# Designing a Two-Helix Binder for a TetR-Family C-Terminal Domain

## The target and its site

The target is the C-terminal domain of a TetR-type transcriptional regulator from the Terrabacteria group. TetR-family proteins are typically dimeric, DNA-binding regulators whose C-terminal domains commonly sense small molecules.

Target sequence: MNTAAANETPAEQIKYIALGALEDVRRQPEVFRFYLNLFTQPKLDPVVAKYSKMLMDEQARQFEVQTEMFKKLGVKNPRKRSLYFSSTLQGIMLMFSTYPDNFPLEEVKAQIIEEFCCL

The binder was a minibinder of 66 residues, built mainly from two helices joined by a short loop.

Starting binder sequence: MSKKKKKREKYRKQFRDMFDFLEPMLDQFRDVGAIDDEEYEELKESFKKILRKVDEDFEELIEEDN

Structure prediction before any mutation:
């Protein structure tokens, strides 16, 4: 394992992020749904609401790392593209976590890679 | 066990499972070269601080409900 970005291109970095996220939700869809509930329904318990803010702040830091990958990929508007990627990926994860038996995961996985991991 | 205490123990487990689900993404960021070792340690420590705070707060809440 190397610490330098020189071993993986930006396209490969984005690809592996998408593949990892989709594999993780395949293994634990109920955990992913809980994660989404923190951002959509924070009011059930005041302690839960506190942690959704803390998690949002941490995710903003990780989102900037992801945006830098798109900047290095050379896209015209890296932040907008990064937002679109995250929105698309989370939509796929939501649909798959809800309808795993009827969702064509391999086809959709290939589509997101083709869309986002090339110029 | 009271309904309130049982619900809070369920949340504690769900948060732990969620952090275990999210933490490997930091390892992946480093493994693919998206962040260097210094950035990795900063993000990992920030993540650990959140998890510790969650564990401590829920432990207090569960004990108060005793």
């Amino acid at each position: 394992m190397n610490t330098a970005a020189a071993n993986e291109t930006p396209a490969e970095q984005i690809k592996y992020i998408a593949l990892g996220a989709l594999e993780d939700v395949r293994r634990q869809p109920e955990v992913f749904r809980f994660y989404l509930n923190l951002f959509t329904q924070p009011k059930l318990d005041p302690v839960v609401a506190k942690y959704s803010k803390m998690l949002m702040d941490e995710q903003a830091r990780q989102f900037e790392v992801q945006t830098e990958m798109f900047k290095k990929l050379g896209v015209k508007n890296p932040r907008k593209r990064s937002l679109y990627f995250s929105s698309t990926l989370q939509g796929i994860m939501l649909m798959f976590s809800t309808y795993p038996d009827n969702f064509p995961l391999e086809e959709v996985k290939a589509q997101i890679i083709e869309e986002f991991c090339c110029l | 066990m009271s309904k309130k205490k049982k619900k809070r123990e369920k949340y504690r487990k769900q948060f732990r499972d969620m952090f275990d689900f999210l933490e490997p993404m930091l390892d992946q960021f480093r493994d693919v070269g998206a962040i260097d070792d210094e950035e990795y340690e900063e993000l990992k420590e920030s993540f650990k601080k959140i998890l510790r705070k969650v564990d401590e707060d829920f432990e207090e809440l569960i004990e108060e409900d005793n």

Nobody measured binding here: every structure and every outcome below was computed by a structure prediction model.

The site on the target was largely helical and mostly greasy. Target residues F34, Y35, L38, V48, Y51 and L55 formed its nonpolar centre, with V25, V31 and F32 to one side and I17, V65 and M69 to another. Charged residues ringed this surface: D24, D45, K50, E58 and R61. In the starting model, binder helix 1 laid F15, M18, F21 and F29 across the greasy surface, while helix 2 added F47, I50 and F58. At the edges, binder R8 formed a salt bridge with target D45, and binder D57 formed one with target K50.

Each mutant below was built on the current lead, the best design found up to that point, and was compared with it.

## The middle of helix 1 and the inner face of helix 2

The first mutant carried M18T. M18 sat in the middle of helix 1, where its long, nonpolar side chain touched target F34, Y35, L38 and L55. The replacement was expected to hurt, and the starting design stayed the lead. The model could not place the threonine dependably, so no contacts can be assigned to it. Threonine is more polar than methionine, which probably suited this greasy pocket poorly.

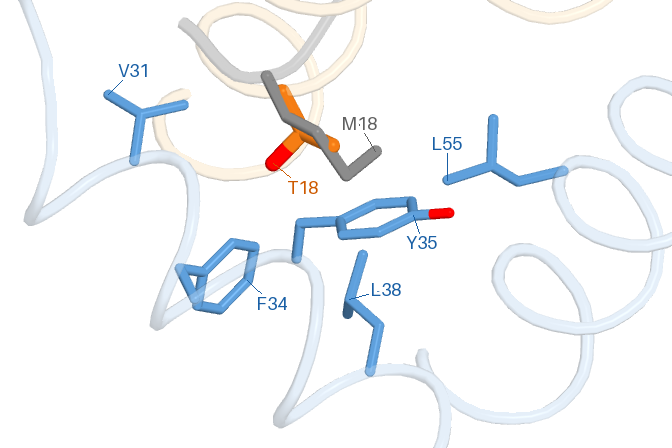
M18T close-up, with the old side chain in gray, the new one in orange, and target residues V31, F34, Y35, L38 and L55 in blue. Only one of the repeated predictions is pictured each time, with dashes for its possible hydrogen bonds; the text counts only contacts that most of the models share.

Next came V54A, on helix 2. V54 rested against the ring of target Y51. With alanine there, the modelled interface improved, and V54A was carried forward into the current lead. A54 still touched Y51. Elsewhere, binder F15 and F47 now reached target L55, and the backbone of binder D20 hydrogen-bonded to target Q28, while Y11 lost D45 and M18 lost L38 and L55. The smaller side chain may have eased the fit between helix 2 and the target, though the contacts do not prove it.

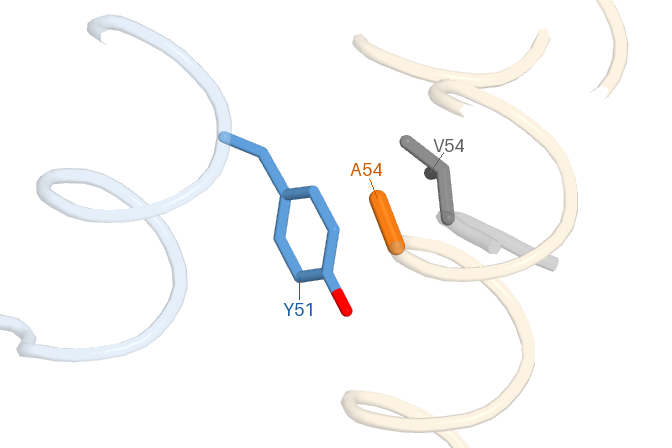
V54A close-up, showing target residue Y51.

The mutant F21Q changed a large aromatic residue on helix 1 that packed against target D24, V25, V31 and F32. Predicted affinity decreased sharply, so the lead was unchanged. The glutamine had no reliable position in the model. A polar amide is likely a poor substitute for an aromatic ring beside V25, V31 and F32.

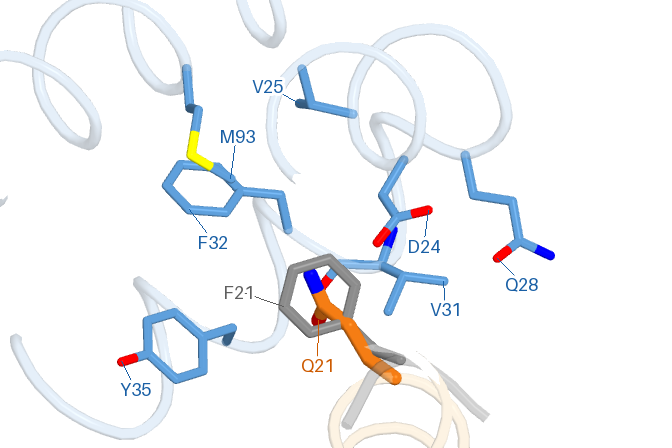
F21Q close-up, showing target residues D24, V25, Q28, V31, F32, Y35 and M93.

## The charged edges and the F34 contact

R8K exchanged one positively charged residue for another near the start of helix 1, where R8 held a salt bridge with target D45. The modelled interface deteriorated, and R8 was kept. K8 made no lasting contact with the target. M18 regained L38 and L55, and L22 met Y35, but F15 and L51 lost L55 and the D20 backbone bond to target Q28 disappeared. Since the charge was the same, the likelier loss was the contact with D45 itself.

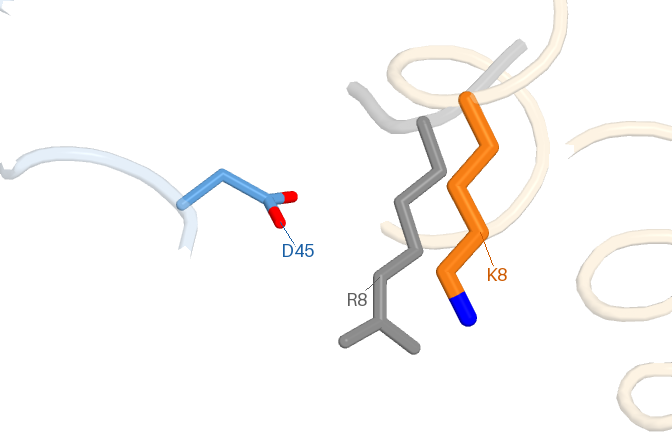
R8K close-up, showing target residue D45.

E42N was a replacement on helix 2. In the current lead, E42 formed a salt bridge with target R61. This mutant, too, was expected to hurt, and it was set aside. N42 held no steady contact with the target. Some contacts appeared elsewhere, including Y11 with D45 and M18 with L38. Asparagine carries no charge, so it could not replace the ionic pairing with R61, which is the probable reason for the decline.

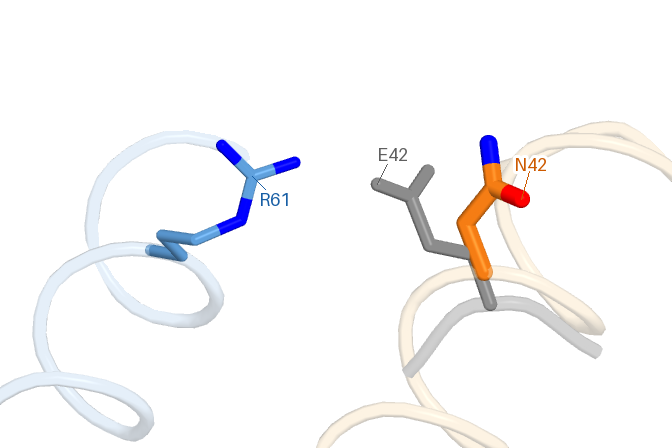
E42N close-up, showing target residue R61.

Q14I placed a branched, nonpolar side chain on helix 1 where Q14 had lain against target F34. Predicted affinity fell by a large margin, leaving the lead as it was. The model gave no trustworthy placement for I14, so the contacts cannot explain the drop. One possibility is that this position needs glutamine's polarity, even with an aromatic neighbour.

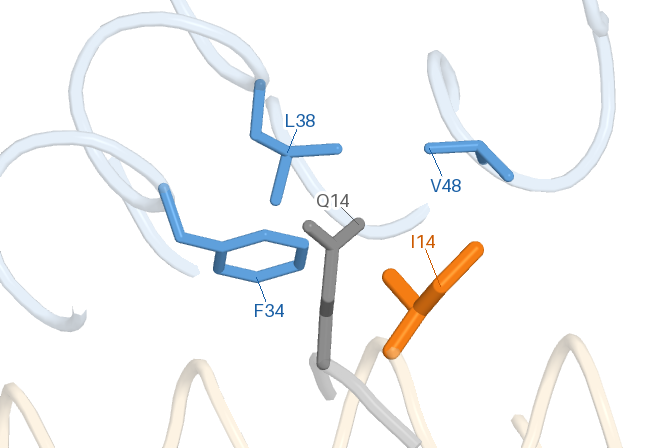
Q14I close-up, showing target residues F34, L38 and V48.

E42T returned to the salt bridge between binder E42 and target R61, this time with a small, neutral residue. The modelled interface deteriorated, and E42 remained in the lead. T42 made only slight contact with R61. M18 gained L38 and L55, and the backbone of K53 hydrogen-bonded to target Y51, but F15 lost F34. As threonine has no charge, the missing salt bridge again offers a reasonable explanation.

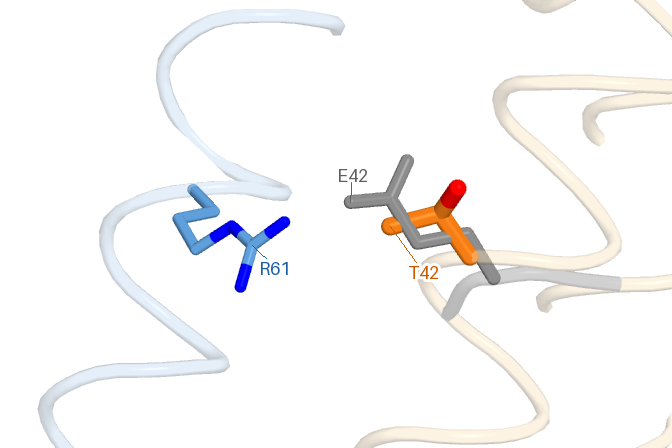
E42T close-up, showing target residue R61.

## The loop, the end of helix 2 and the L55 region

The next mutant combined I35E and F58Q. I35, in the loop, packed against target V65; F58, late in helix 2, packed against target V47 and V48. Together, the replacements were expected to hurt badly, and neither was kept. Neither new side chain was placed with confidence. Both put polar or charged groups beside valines, a plausible source of the loss, but the pair cannot show how much each contributed.

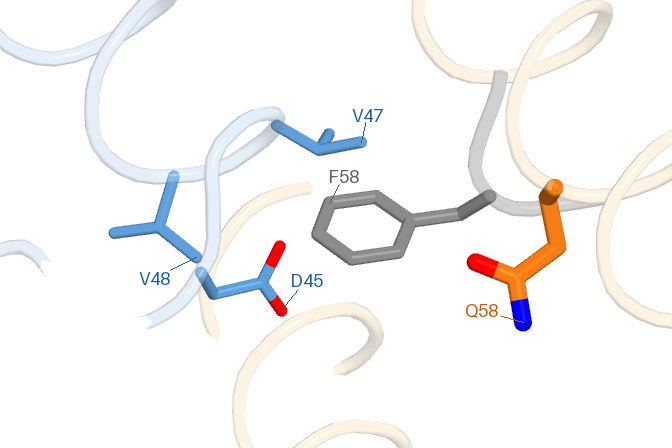
F58Q close-up, showing target residues D45, V47 and V48.

M18V went back to the middle of helix 1, where M18 touched target F34 and Y35 in the current lead. Predicted affinity was essentially unchanged, and methionine was retained. V18 touched F34, Y35 and L38. Around it, Y11 gained D45, D17 gained V31 and F19 gained L55, whereas F15 lost F34, V48 and L55. Valine is smaller than methionine but still nonpolar, which may be why the pocket tolerated it.

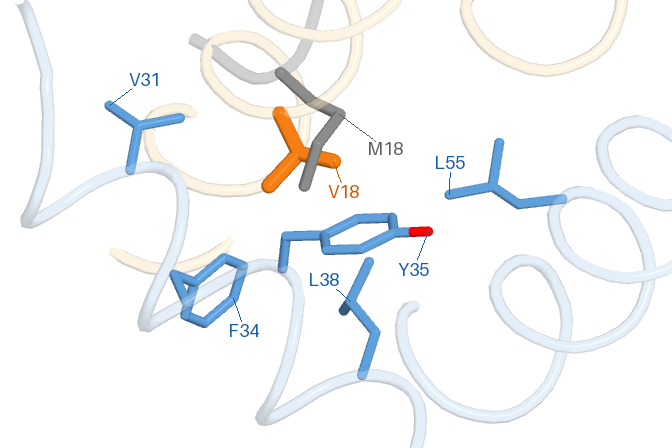
M18V close-up, showing target residues V31, F34, Y35, L38 and L55.

L22R introduced a long, charged side chain on helix 1. L22 had only brushed target L55 and Q59. The modelled interface deteriorated, and the leucine stayed. This happened even though R22 packed against Q59 and hydrogen-bonded to target Q62. The D20 backbone bond to target Q28 and the contact between L61 and V47 were lost. A charge near nonpolar L55 probably cost more than the new polar contacts returned.

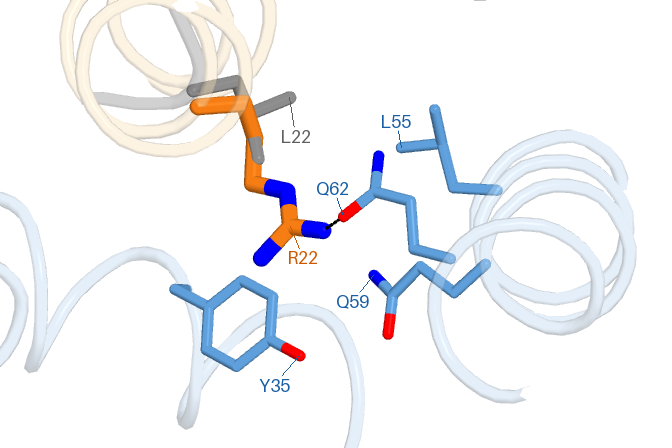
L22R close-up, showing target residues Y35, L55, Q59 and Q62.

In A34D, a small loop residue that lightly touched target Q13, V65 and M69 became acidic. A large drop in predicted affinity followed, and A34 was kept. D34 did form a hydrogen bond with Q13. At the same time F15 lost L55, F21 lost V25 and the D20 backbone bond was gone. A negative charge close to V65 and M69 was likely unfavourable, and one hydrogen bond did not make up for it.

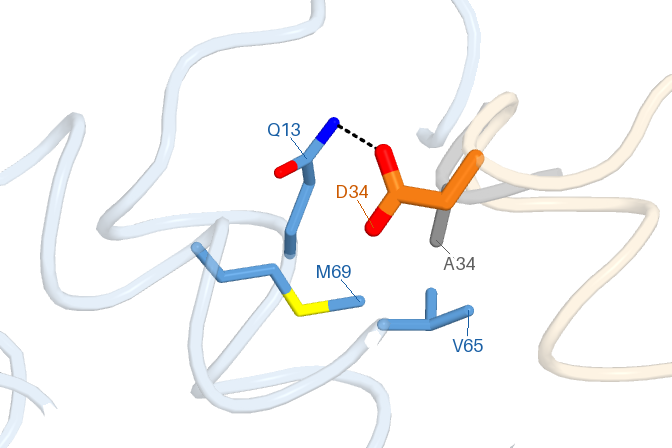
A34D close-up, showing target residues Q13, V65 and M69.

## Around F34, L55 and E58

Q14M tried a flexible, nonpolar side chain at the helix 1 position that packed against target F34. The replacement was expected to hurt severely, so Q14 remained. M14 kept the F34 contact, and Y11, D17 and M18 gained D45, V31 and L38 respectively. F21 lost V25, L51 lost L55 and the D20 backbone bond vanished. These changes do not readily account for so large a drop; the loss of glutamine's polarity is a tentative explanation.

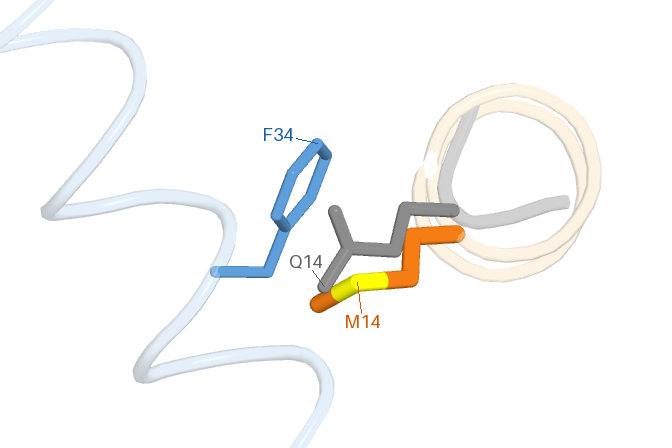
Q14M close-up, showing target residue F34.

A double mutant, F47V with I50T, altered neighbouring turns of helix 2. F47 packed against target L55, E58 and Q62, and I50 against M54, L55 and E58. The modelled interface deteriorated, and both original residues were retained. V47 kept only E58, while T50 kept M54 and L55 but not E58. Less nonpolar bulk over this surface probably contributed, although the two effects cannot be separated.

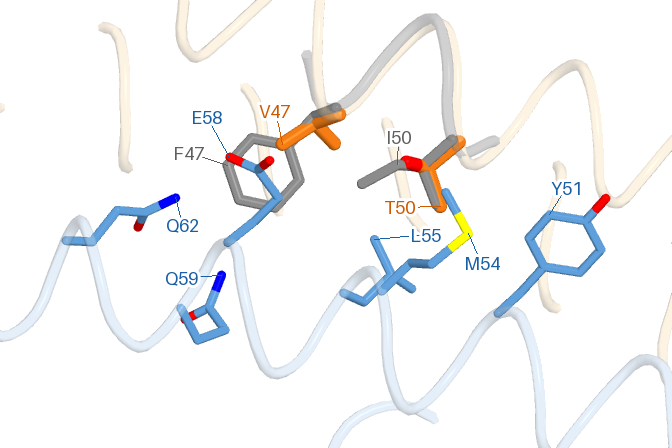
F47V and I50T close-up, showing target residues Y51, M54, L55, E58, Q59 and Q62.

## The D24 corner

P24T changed a helix 1 residue that lightly touched target D24. Predicted affinity held level, and proline was kept in the lead. T24 touched D24 just as lightly. M18 gained L38 and L55 and Y11 gained D45, while F15 and I50 lost L55. Neither residue carries a charge to pair with D24, which may be why little changed.

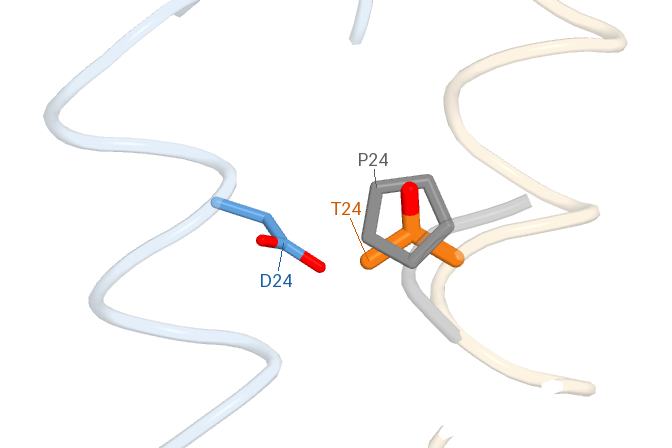
P24T close-up, showing target residue D24.

Q28R acted further along helix 1, where binder Q28 packed against target Y16 and G20. The modelled interface improved, and Q28R joined V54A in the current lead. R28 kept both contacts, hydrogen-bonded to the backbone of G20 and formed a salt bridge with target D24. It also lay near target R27, a like charge. The attraction between arginine and D24 probably outweighed that repulsion.

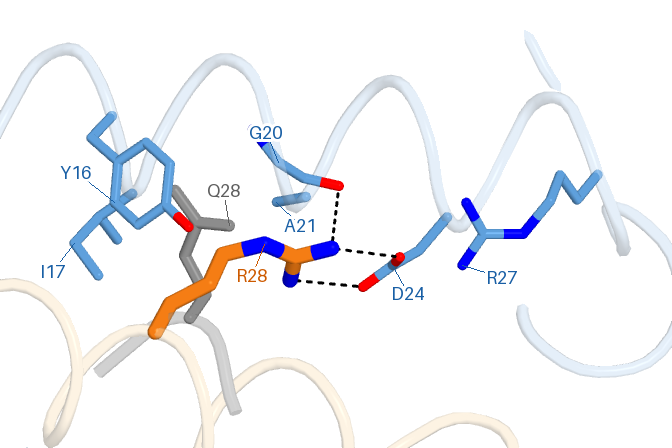
Q28R close-up, showing target residues Y16, I17, G20, A21, D24 and R27.

## The D45 edge, the E58 and R61 edge, and L55

The mutant R8Y with L43R changed both helices. R8 held its salt bridge with target D45, and L43 packed against target R61. Together, the replacements were expected to help, and both were carried forward. Y8 packed against D45 and hydrogen-bonded to it, while binder K7 now supplied a salt bridge to the same residue. R43 formed a salt bridge with target E58 and still packed against R61, despite the like charge. These new polar and ionic contacts plausibly explain the gain, but its division between the two positions is unknown.

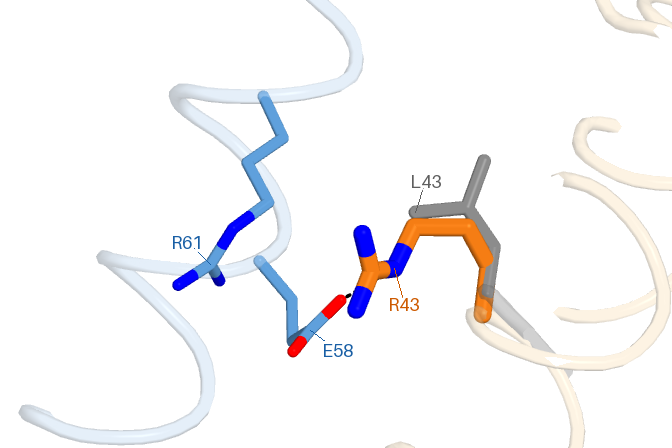
L43R close-up, showing target residues E58 and R61.

Y11R replaced an aromatic residue on helix 1 that packed against target F34, D45 and V48. Predicted affinity decreased, and Y11 was kept. R11 formed a salt bridge with D45, but it no longer packed against F34 or V48, and K7 and Y8 both lost their contacts with D45. The new charge pairing probably did not repay the lost aromatic packing.

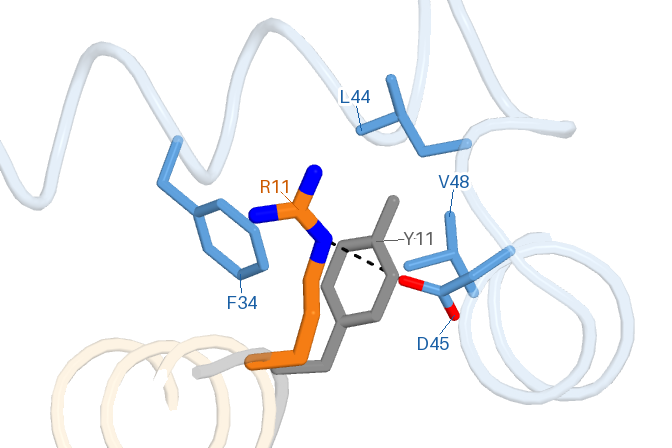
Y11R close-up, showing target residues F34, L44, D45 and V48.

L22F tested a larger, aromatic side chain where L22 packed against target Y35 and L55. This replacement was expected to hurt, and the leucine was retained. F22 touched Y35 and Q59 but not L55. M25 lost I17 and A21, and I50 lost Y51, although the K53 backbone gained a hydrogen bond to Y51. The bulkier ring may have fitted less well here.

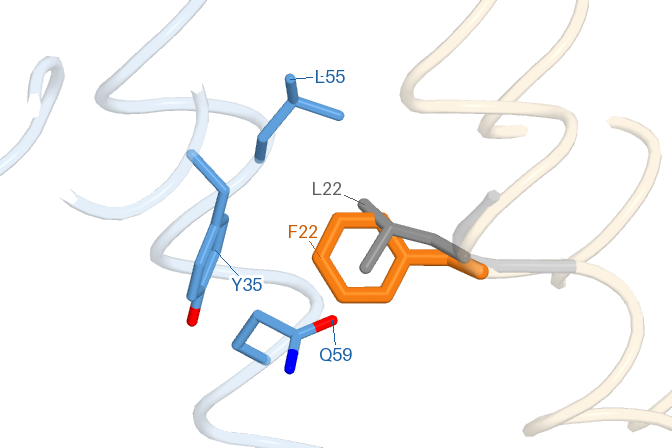
L22F close-up, showing target residues Y35, L55 and Q59.

## The overall best design

The best design was therefore the one carrying V54A, Q28R, R8Y and L43R. Its predicted affinity was far better than that of the starting design, and its modelled interface was confident.

Final binder sequence: MSKKKKKYEKYRKQFRDMFDFLEPMLDRFRDVGAIDDEEYEERKESFKKILRKADEDFEELIEEDN

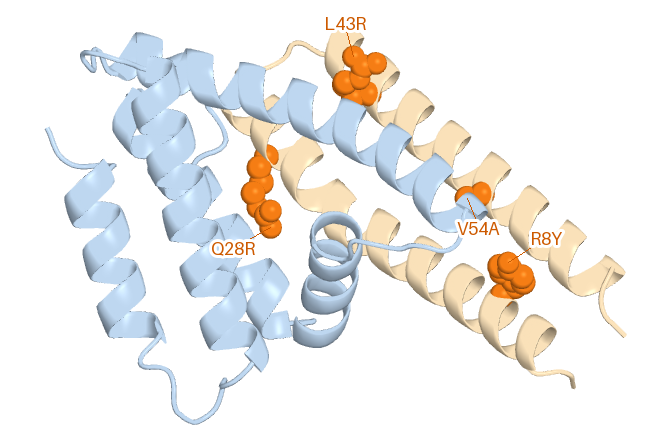
The whole final complex, with the target in pale blue, the binder in pale orange, and the side chains that differ from the start as orange spheres.

## What this target wants from a binder

The predictions favored a nonpolar core with well-matched charges around it. On helix 1, F21 wanted to remain a large aromatic, as glutamine there was strongly disfavored. Position 18 accepted methionine or valine, but not the more polar threonine. Position 22 favored leucine over both a charged arginine and a bulkier phenylalanine. Y11 was worth keeping for its packing on target F34 and V48, even when arginine offered a salt bridge. Q14 was the exception to the greasy pattern: isoleucine and methionine were both strongly disfavored, for reasons the contacts leave open.

In the loop, A34 should stay small and uncharged. The helix 2 residues F47, I50 and F58, along with I35 in the loop, appeared to favor nonpolar side chains, but they were changed only in pairs, so their separate importance is uncertain. At position 54, alanine was preferred to valine.

At the edges, charge helped when it met a partner. Arginine at position 28 suited target D24, and E42 suited target R61, where neutral replacements fell short. Near target D45, lysine at position 8 was a poor stand-in for arginine. Tyrosine there, supported by K7, belonged to an improved design, as did R43 facing target E58; since those two edits arrived together, neither can claim the gain alone.

The main things to avoid are polar or charged groups against the greasy centre, and the assumption that a new hydrogen bond or salt bridge will pay for lost packing. L22R, A34D and Y11R each gained such a contact and were still predicted to be worse.